# A nanobody against regenerating islet-derived protein 4-like

The target was regenerating islet-derived protein 4-like, from Neobatrachia.

Target sequence: MSPAEEFDCQSYGHGAHLASILDSAEANIIASHISAYQKNQPVWSGLHDPDQIRRWKWTDGSMYNYRSWLPNQPDNNKGQEYCGELSCVENFLKWNDASCTLVHPYVCKFKP

Starting nanobody, numbered sequentially along its chain: QVQLVESGGGLVQAGGSLRLSCAASGRTSSIALMGWFRQAQGKEREFVATIIWVTGRTYYTNSVKGRFTISRDDATNTVYLQMNSLKPEDTAIYYCAASQFIFPGYLDVPNAYDYWGQGTQVTVSS

Predicted complex (target, then binder):
């Protein structure tokens, strides 16, 4: 995600961020809704590596315990992939690392 | 985990007014937005209005701007749709909807909403 998507999410009010995904039930809800309106673009969540040291975090500060990477991901392909996207592969249930400069649809939620 | 119950539908003459209510119960602390869709006989469900719970920011479909007002009451977890200057074209089943998530650019599509009420009929006679 770029700062623009996180900023836009925060404009919805105090506590709003790009969505963290904290368990499989939440992952399924998000994936089901995305799949119903489009399947052709990855979707930004709040997953990022802000220090670029392969230490993934949620922008809303939630604990990074639930993990759902695609096989062999994150791979930092081309050395510039510090953001986590919900991948079209596996219908948005699985994650891939990608360049934070890419423009994608995104999902926001209010921090729990 | 969230239940939505609509009320306030009925029969009204063209030019009249109705106020719809939608009370949310259950795990309501996770609701990010609530809104209204409607479905006329033989048509697809269409967006009417939605409100961002925390800020009260509102969005409306063009055909209802200036006539309909969405509002909320935090104390009762209730959203309202005040419908003024009603037209026969407003005749439909009105559904309350809510979501834990905001999908920017898709606030007007049913697929962006997690929870739905059973609907309340609004009939506007000429």
């Amino acid at each position: 995600m770029s700062p623009a998507e996180e900023f836009d999410c925060q404009s919805y009010g105090h506590g709003a961020h790009l969505a963290s995904i904290l368990d499989s039930a939440e992952a399924n809800i998000i994936a089901s809704h995305i799949s119903a309106y489009q399947k052709n673009q990855p979707v930004w969540s709040g997953l990022h590596d802000p220090d670029q040291i392969r230490r993934w975090k949620w922008t809303d500060g939630s604990m990074y315990n639930y993990r759902s990477w695609l096989p062999n991901q994150p791979d930092n392909n081309k050395g510039q992939e510090y953001c986590g996207e919900l991948s079209c592969v596996e219908n948005f249930l699985k994650w891939n690392d990608a360049s934070c400069t890419l423009v994608h649809p995104y999902v926001c939620k209010f921090k729990p | 985990q969230v239940q939505l119950v609509e009320s306030g539908g009925g029969l009204v003459q063209a030019g009249g007014s109705l106020r719809l209510s939608c009370a949310a119960s259950g795990r309501t602390s996770s609701i990010a937005l609530m809104g209204w869709f409607r479905q006329a006989q033989g048509k697809e469900r269409e967006f009417v209005a939605t409100i961002i719970w925390v800020t009260g920011r509102t969005y409306y479909t063009n055909s209802v701007k200036g006539r309909f007002t969405i509002s909320r009451d935090d104390a009762t977890n209730t959203v309202y749709l005040q419908m003024n200057s009603l037209k026969p074209e407003d005749t439909a089943i009105y559904y309350c909807a809510a979501s834990q998530f905001i999908f920017p650019g898709y606030l007007d599509v049913p697929n962006a909403y997690d929870y739905w009420g059973q609907g309340t009929q609004v009939t506007v006679s000429s």

All structures here were predicted, and the effect of each sequence change was inferred from those models rather than measured.

## The CDR3 loop and its neighbors

The first round made the substitutions A32V, I102L and D114N in the nanobody. A32, in CDR1, rested against target F110. In CDR3, I102 lay against target Y12 and shared a backbone hydrogen bond with target C108, while D114 hydrogen-bonded to target H33. The predicted effect was strongly negative. V32 and L102 kept the old contacts, but N114 touched H33 without bonding to it. That lost bond may have mattered, though the three changes could not be separated.

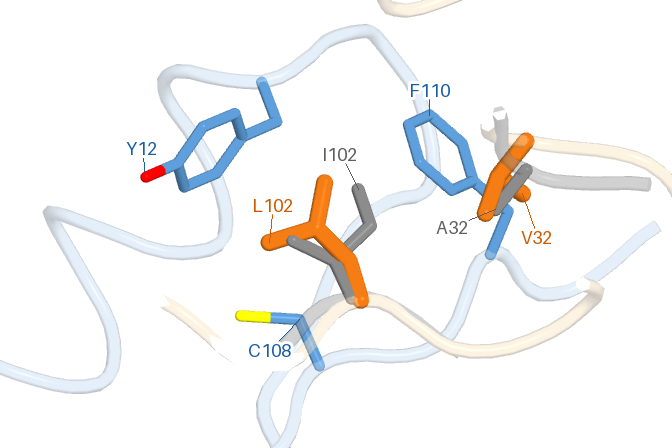
I102L and A32V near target Y12, C108 and F110, with old side chains in gray, new ones in orange and target residues in blue. These views use one predicted model apiece and draw its polar contacts as dashes; the discussion ignores those that don't recur across predictions.

Round 2 returned to the starting design, the baseline, for I102M, F103Y and P104V. Next to I102, F103 nestled among target H33, I34, Y37 and V107, and P104 met target Y12, Y106 and C108. This variant scored far below the baseline. It had no reliable modelled position on the target, hinting that these consecutive residues depended on a close fit.

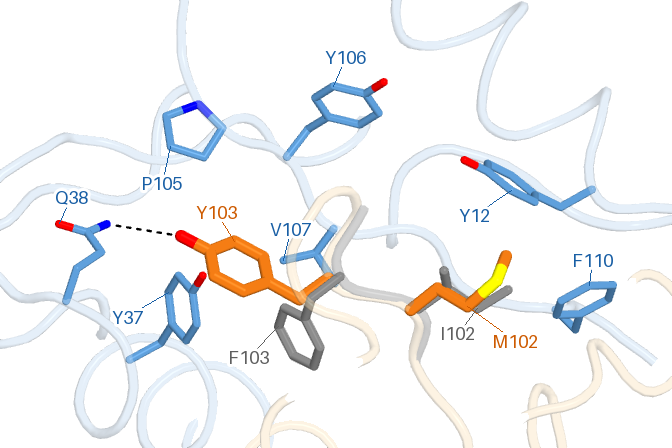
F103Y and I102M, with target Y12, Y37 and V107.

Round 3 combined R57N, I102T and Y106W. R57, in CDR2, grazed target S11 and Y12, I102 sat against Y12 and C108, and the nanobody's Y106 leaned on target Y37. The changes were computed to be highly unfavorable. Again the binding position was uncertain, so no contacts could be read, though a polar threonine might have suited the Y12 ring less well than isoleucine.

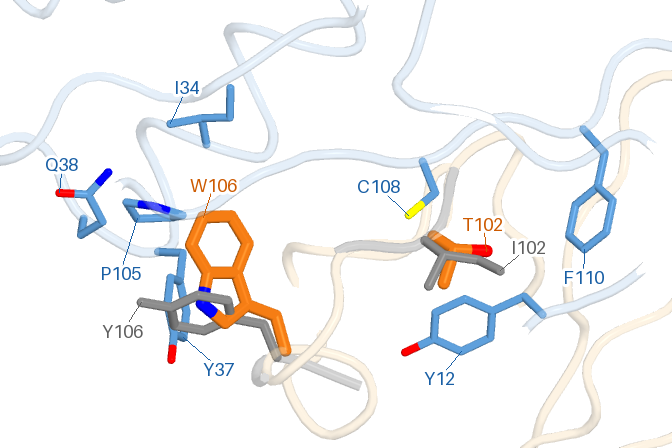
I102T and Y106W, with target Y12, Y37 and C108.

Round 4 tried I52L, Y59K and P104F. In CDR2, I52 pressed on target Y12 and Y59 only brushed it, while P104 met the same tyrosine from CDR3. The design was expected to be a much weaker binder. L52 stayed on Y12 and K59 made no lasting contact. F104 left Y12 and C108, reaching target I34, Y37, V43 and P105 and forming a backbone bond with target Y106. The new contacts apparently did not make up for what was lost.

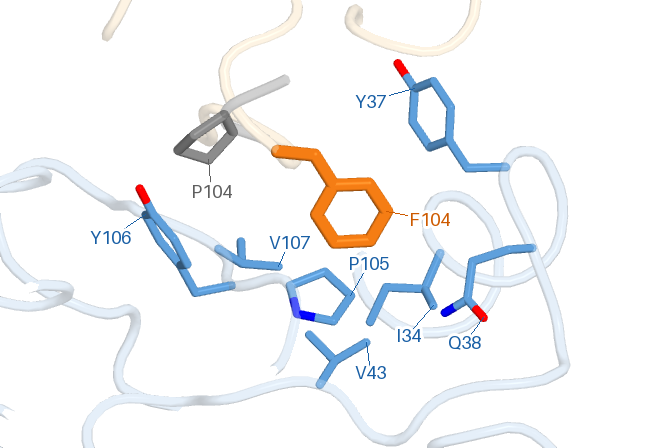
P104F, with target I34, Y37, V43 and Y106.

## The surfaces around target G13 and I30

Round 5 brought V54Y, N111S and D114T. V54, in CDR2, covered target G13 and F110. In CDR3, N111 touched target A36 and bonded to H33 through its backbone, and D114 also bonded to H33. The variant scored level with the baseline and was not kept. Y54 additionally reached target H14, and both bonds to H33 survived. A backbone bond needs no particular side chain, and threonine's hydroxyl could plausibly stand in for aspartate.

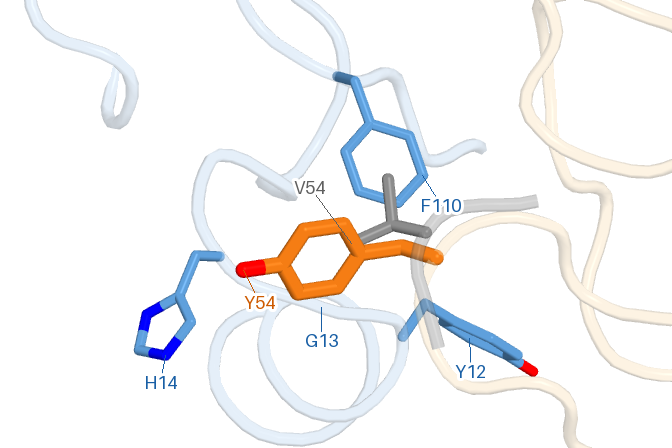
V54Y, with target G13, H14 and F110.

In round 6 came Y59L, F101I and Y106M. Y59 skimmed target Y12, the nanobody's Y106 lay on Y37, and F101 spread across target E26, I29, I30, V107 and K109. The set was predicted to weaken binding sharply. M106 still met Y37 and L59 had no steady partner, while I101 held only I30 and K109. Isoleucine, though hydrophobic, probably could not cover the surface that a flat ring had.

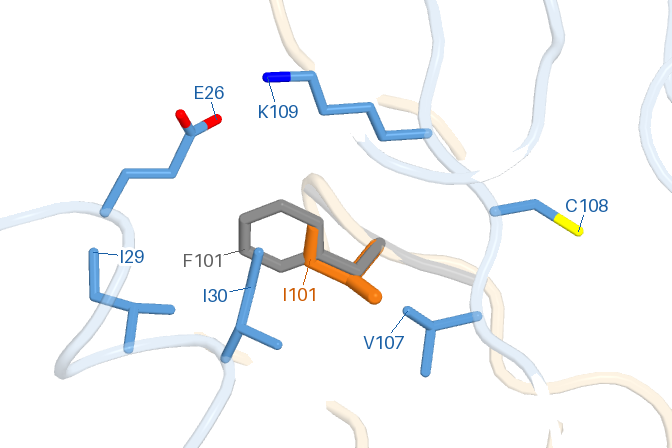
F101I, with target E26, I29, I30, V107 and K109.

Round 7 paired V54G with T55V in CDR2. V54 rested on target G13 and F110, and T55 was only just within reach of Y12 and G13. The predicted effect was positive, and this design became the baseline. G54 gave up most of its contact, but V55 settled against Y12 and formed a backbone hydrogen bond with it. Nanobody R57 gained a bond to target S11, and I102 packed against C108. Glycine's flexibility may have let the loop draw closer, with valine supplying a nonpolar surface for the ring, but neither was tested alone.

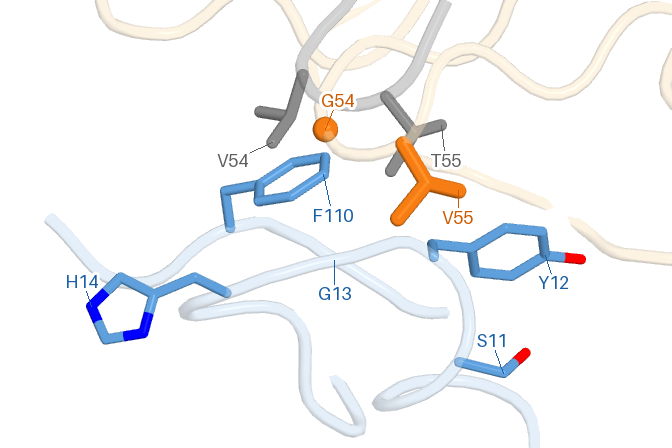
V54G and T55V, with target S11, Y12, G13 and F110.

## CDR3 along the target's helix and strand

Round 8 applied I102M, F103Y and N111I to the new baseline. I102 contacted target Y12 and C108, F103 sat between the H33–Y37 stretch of helix and V107, and N111 met H33 and A36. The outcome was computed to be very unfavorable. All three replacements kept their contacts, and Y103 even added a hydrogen bond to H33. However, nanobody V55 and R57 lost their bonds to Y12 and S11, suggesting that changes in CDR3 could unsettle CDR2.

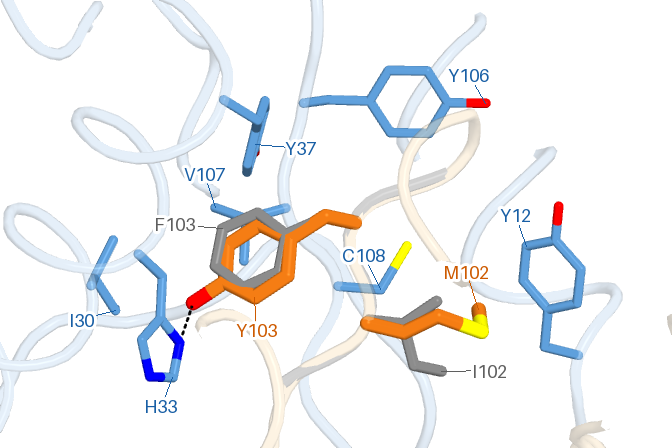
F103Y and I102M, with target Y12, H33, Y37 and C108.

Round 9 restored the original CDR2 with G54V and V55T, and added F103I. G54 lightly touched target Y12, G13 and F110, V55 was bonded to Y12, and F103 occupied its site by the helix. This design fell far below the baseline in the predictions. The V55 backbone bond and the R57 bond to S11 disappeared, and I103 no longer reached target I34. Either the looser CDR2 or the smaller side chain could have been responsible.

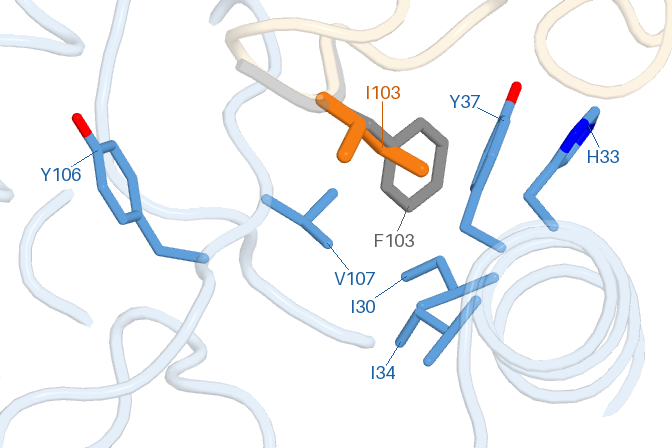
F103I, with target H33, I34, Y37 and V107.

Round 10 tested Q100V and Y106H. Q100 sat at the fringe of target I29 and K109, and the nanobody's Y106 lay against Y37. Predicted binding was essentially unchanged, and the baseline stayed. V100 remained peripheral and H106 kept the Y37 contact, so another ring seemed acceptable there. R57 lost a bond to S11 and its packing on Y12, and I102 its packing on C108, with no evident net cost.

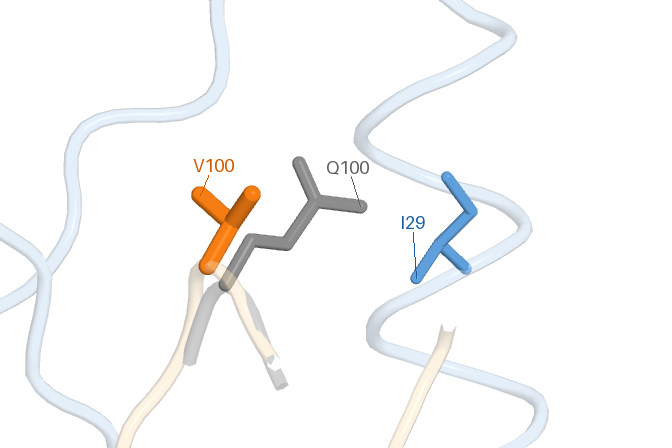
Q100V, with target I29.

Round 11 introduced F101S, Y106D and N111Q. F101 spanned the patch around target I30 and V107, the nanobody's Y106 touched Y37, and N111 met H33 and A36. A much weaker binder was expected. Q111 kept its contacts and reached Y37, and nanobody W53 picked up target F110, but S101 only skimmed its patch and D106 had no stable partner. Replacing two rings with small polar groups likely left hydrophobic surface uncovered.

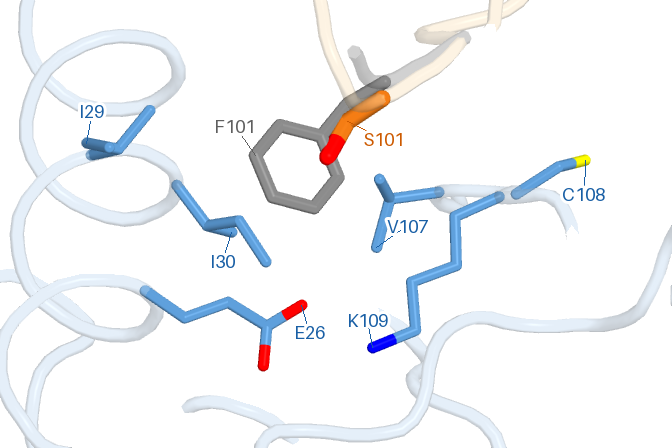
F101S, with target I29, I30, V107 and K109.

The substitutions in round 12 were I52V, F103L and P104V. I52 and P104 both touched target Y12, P104 also met target Y106 and C108, and F103 lay along the helix. They were predicted to weaken binding, though less severely than the earlier losses. V52 stayed on Y12, but L103 held only I34. V104 gained a backbone bond to target Y106 while leaving Y12 and C108. Nonpolar character alone did not seem to replace the original shapes.

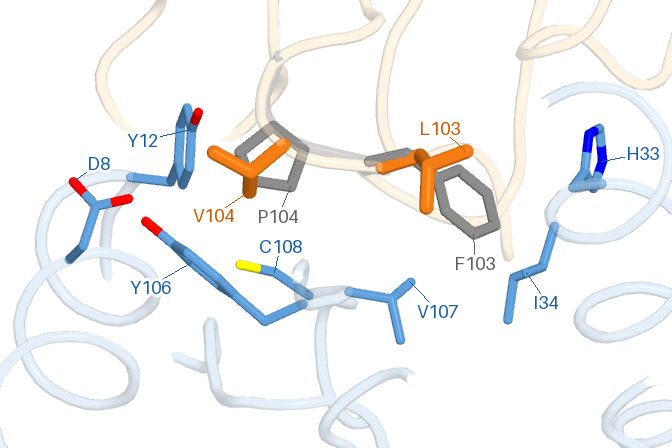
F103L and P104V, with target Y12, H33, I34 and Y106.

Round 13 made I102K and P104I, changing both CDR3 residues that sat against target Y12 and C108. The predicted effect was heavily negative. No dependable arrangement of the complex emerged. A charge at a nonpolar contact and the loss of proline's backbone constraint were both plausible causes.

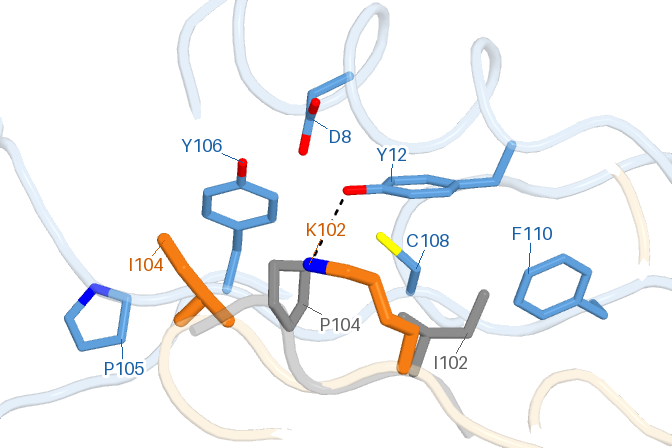
I102K and P104I, with target Y12, Y106 and C108.

## Around target H33 and Y37

Round 14 combined D108H, N111A and D114S in CDR3. D108 had no regular partner on the target, N111 contacted H33 and A36, and D114 bonded to H33. The design scored above the baseline and replaced it. A111 and S114 preserved those interactions, H108 still made no steady contact, and I102 lost its packing on target C108. The contacts did not explain the gain, although they showed that small side chains could maintain both bonds to H33.

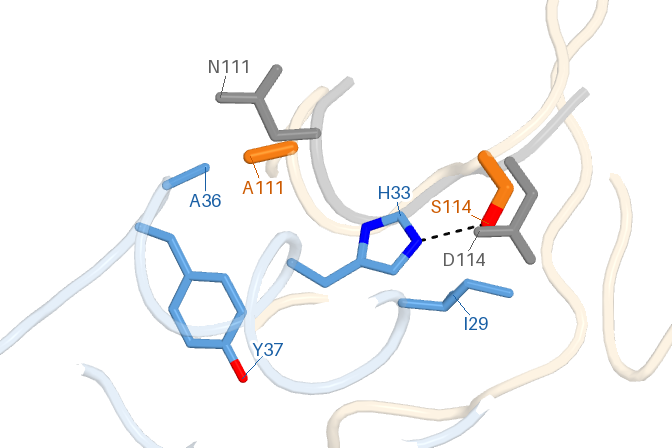
N111A and D114S, with target H33, A36 and Y37.

Round 15 tried Q100E, F103V and A111Q. Q100 grazed target I29, C108 and K109, F103 contacted H33, I34, Y37 and V107, and A111 met H33 and A36. The combination was computed to be strongly unfavorable. E100 stayed marginal, V103 touched only Y37, and Q111 lost the backbone bond to H33. Glutamine had kept that bond in round 11, so the undersized valine may have let the loop shift.

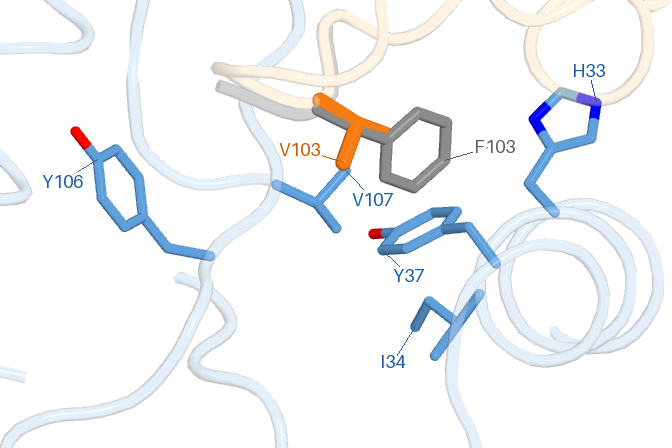
F103V, with target H33, I34, Y37 and V107.

Round 16 brought Q100D, V109L and A112V. All three original residues made only glancing contact: Q100 with target I29, C108 and K109, V109 with Y37, and A112 with H33. The result was expected to be a stronger binder and was carried forward. L109 and V112 both packed against Y37, and I102 regained its packing on C108. The larger nonpolar side chains probably enclosed the tyrosine more fully. D100 stayed at the margin near target K109, and its share of the gain was unknown.

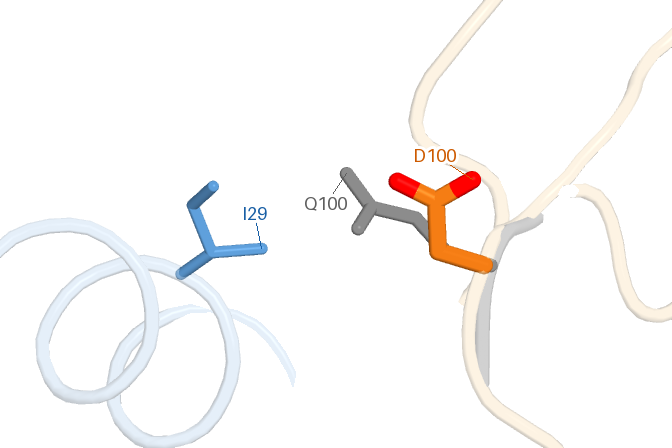
Q100D, with target I29.

## Where CDR2 and CDR3 meet the target

Round 17 made G54E, V55T and F103W. G54 lay lightly against target Y12, G13 and F110, V55 packed on and bonded to Y12, and F103 held its place beside the helix. These were predicted to weaken binding greatly. W103 added contacts with target I30 and Y106 and a bond to H33, and E54 met G13 and F110. But T55 lost the hold on Y12, and R57 its bonds to S11. As in round 8, a larger ring at 103 came with a looser CDR2, though here CDR2 had itself been changed.

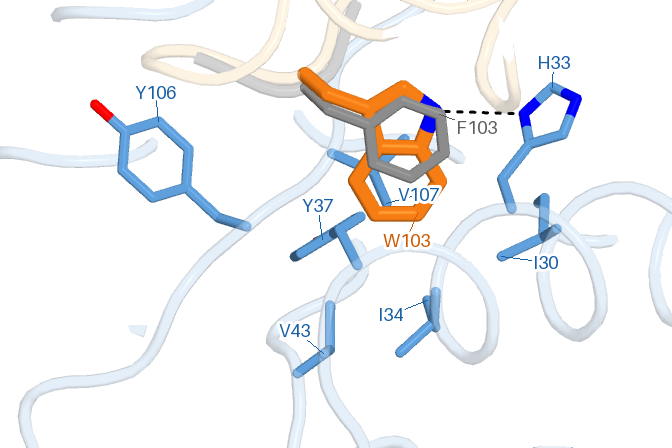
F103W, with target I30, H33, I34, Y37 and Y106.

Round 18 tested Y59M, F101G and I102V. Y59 brushed target Y12, F101 covered the I30 patch, and I102 sat against Y12 and C108. The variant scored far below the baseline. Its placement on the target was too uncertain to interpret, but removing the F101 ring was a likely contributor, in keeping with rounds 6 and 11.

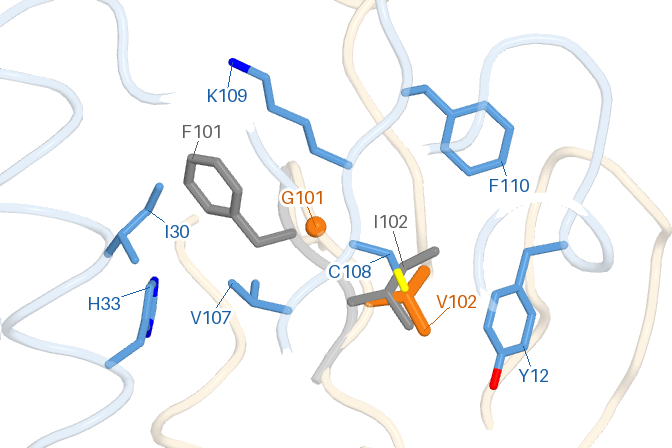
I102V and F101G, with target Y12, I30, V107 and C108.

## What the target wants

The best design came from round 16 and carried V54G, T55V, Q100D, D108H, V109L, N111A, A112V and D114S. It scored far above the starting nanobody, with a confidently predicted interface.

Final sequence: QVQLVESGGGLVQAGGSLRLSCAASGRTSSIALMGWFRQAQGKEREFVATIIWGVGRTYYTNSVKGRFTISRDDATNTVYLQMNSLKPEDTAIYYCAASDFIFPGYLHLPAVYSYWGQGTQVTVSS

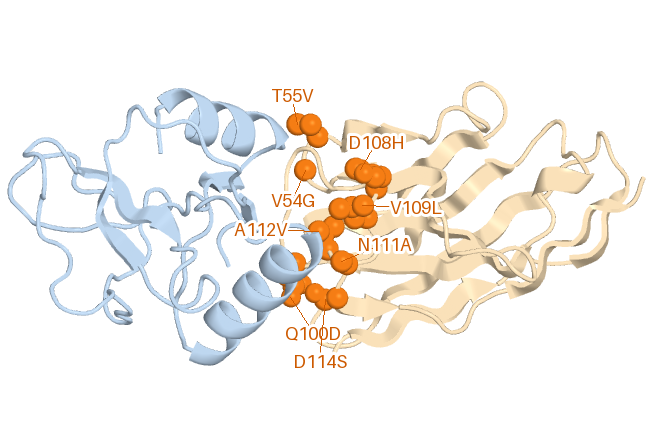
The final complex, with the target in pale blue, the nanobody in pale orange and side chains that differ from the start as orange spheres.

The predictions favored an intact nonpolar core in CDR3: F101 across target I29, I30 and V107, I102 against Y12 and backbone-bonded to C108, F103 between the helix and V107, and P104 against target Y12, Y106 and C108. Every variant that altered this stretch scored lower, although each carried more than one substitution.

Around that core, they favored glycine at nanobody position 54 together with valine at 55, where the backbone bonded to target Y12 and nearby R57 reached S11. Target Y37 appeared to suit nonpolar company, from a ring at nanobody position 106 plus L109 and V112. For target H33, a backbone bond from position 111 and a small hydrogen-bonding side chain at 114 seemed sufficient.

The models argued against shrinking either core phenylalanine, enlarging F103, putting polar or charged groups at 102, replacing P104, or gaining contacts in one place while loosening CDR2's hold on target S11 and Y12.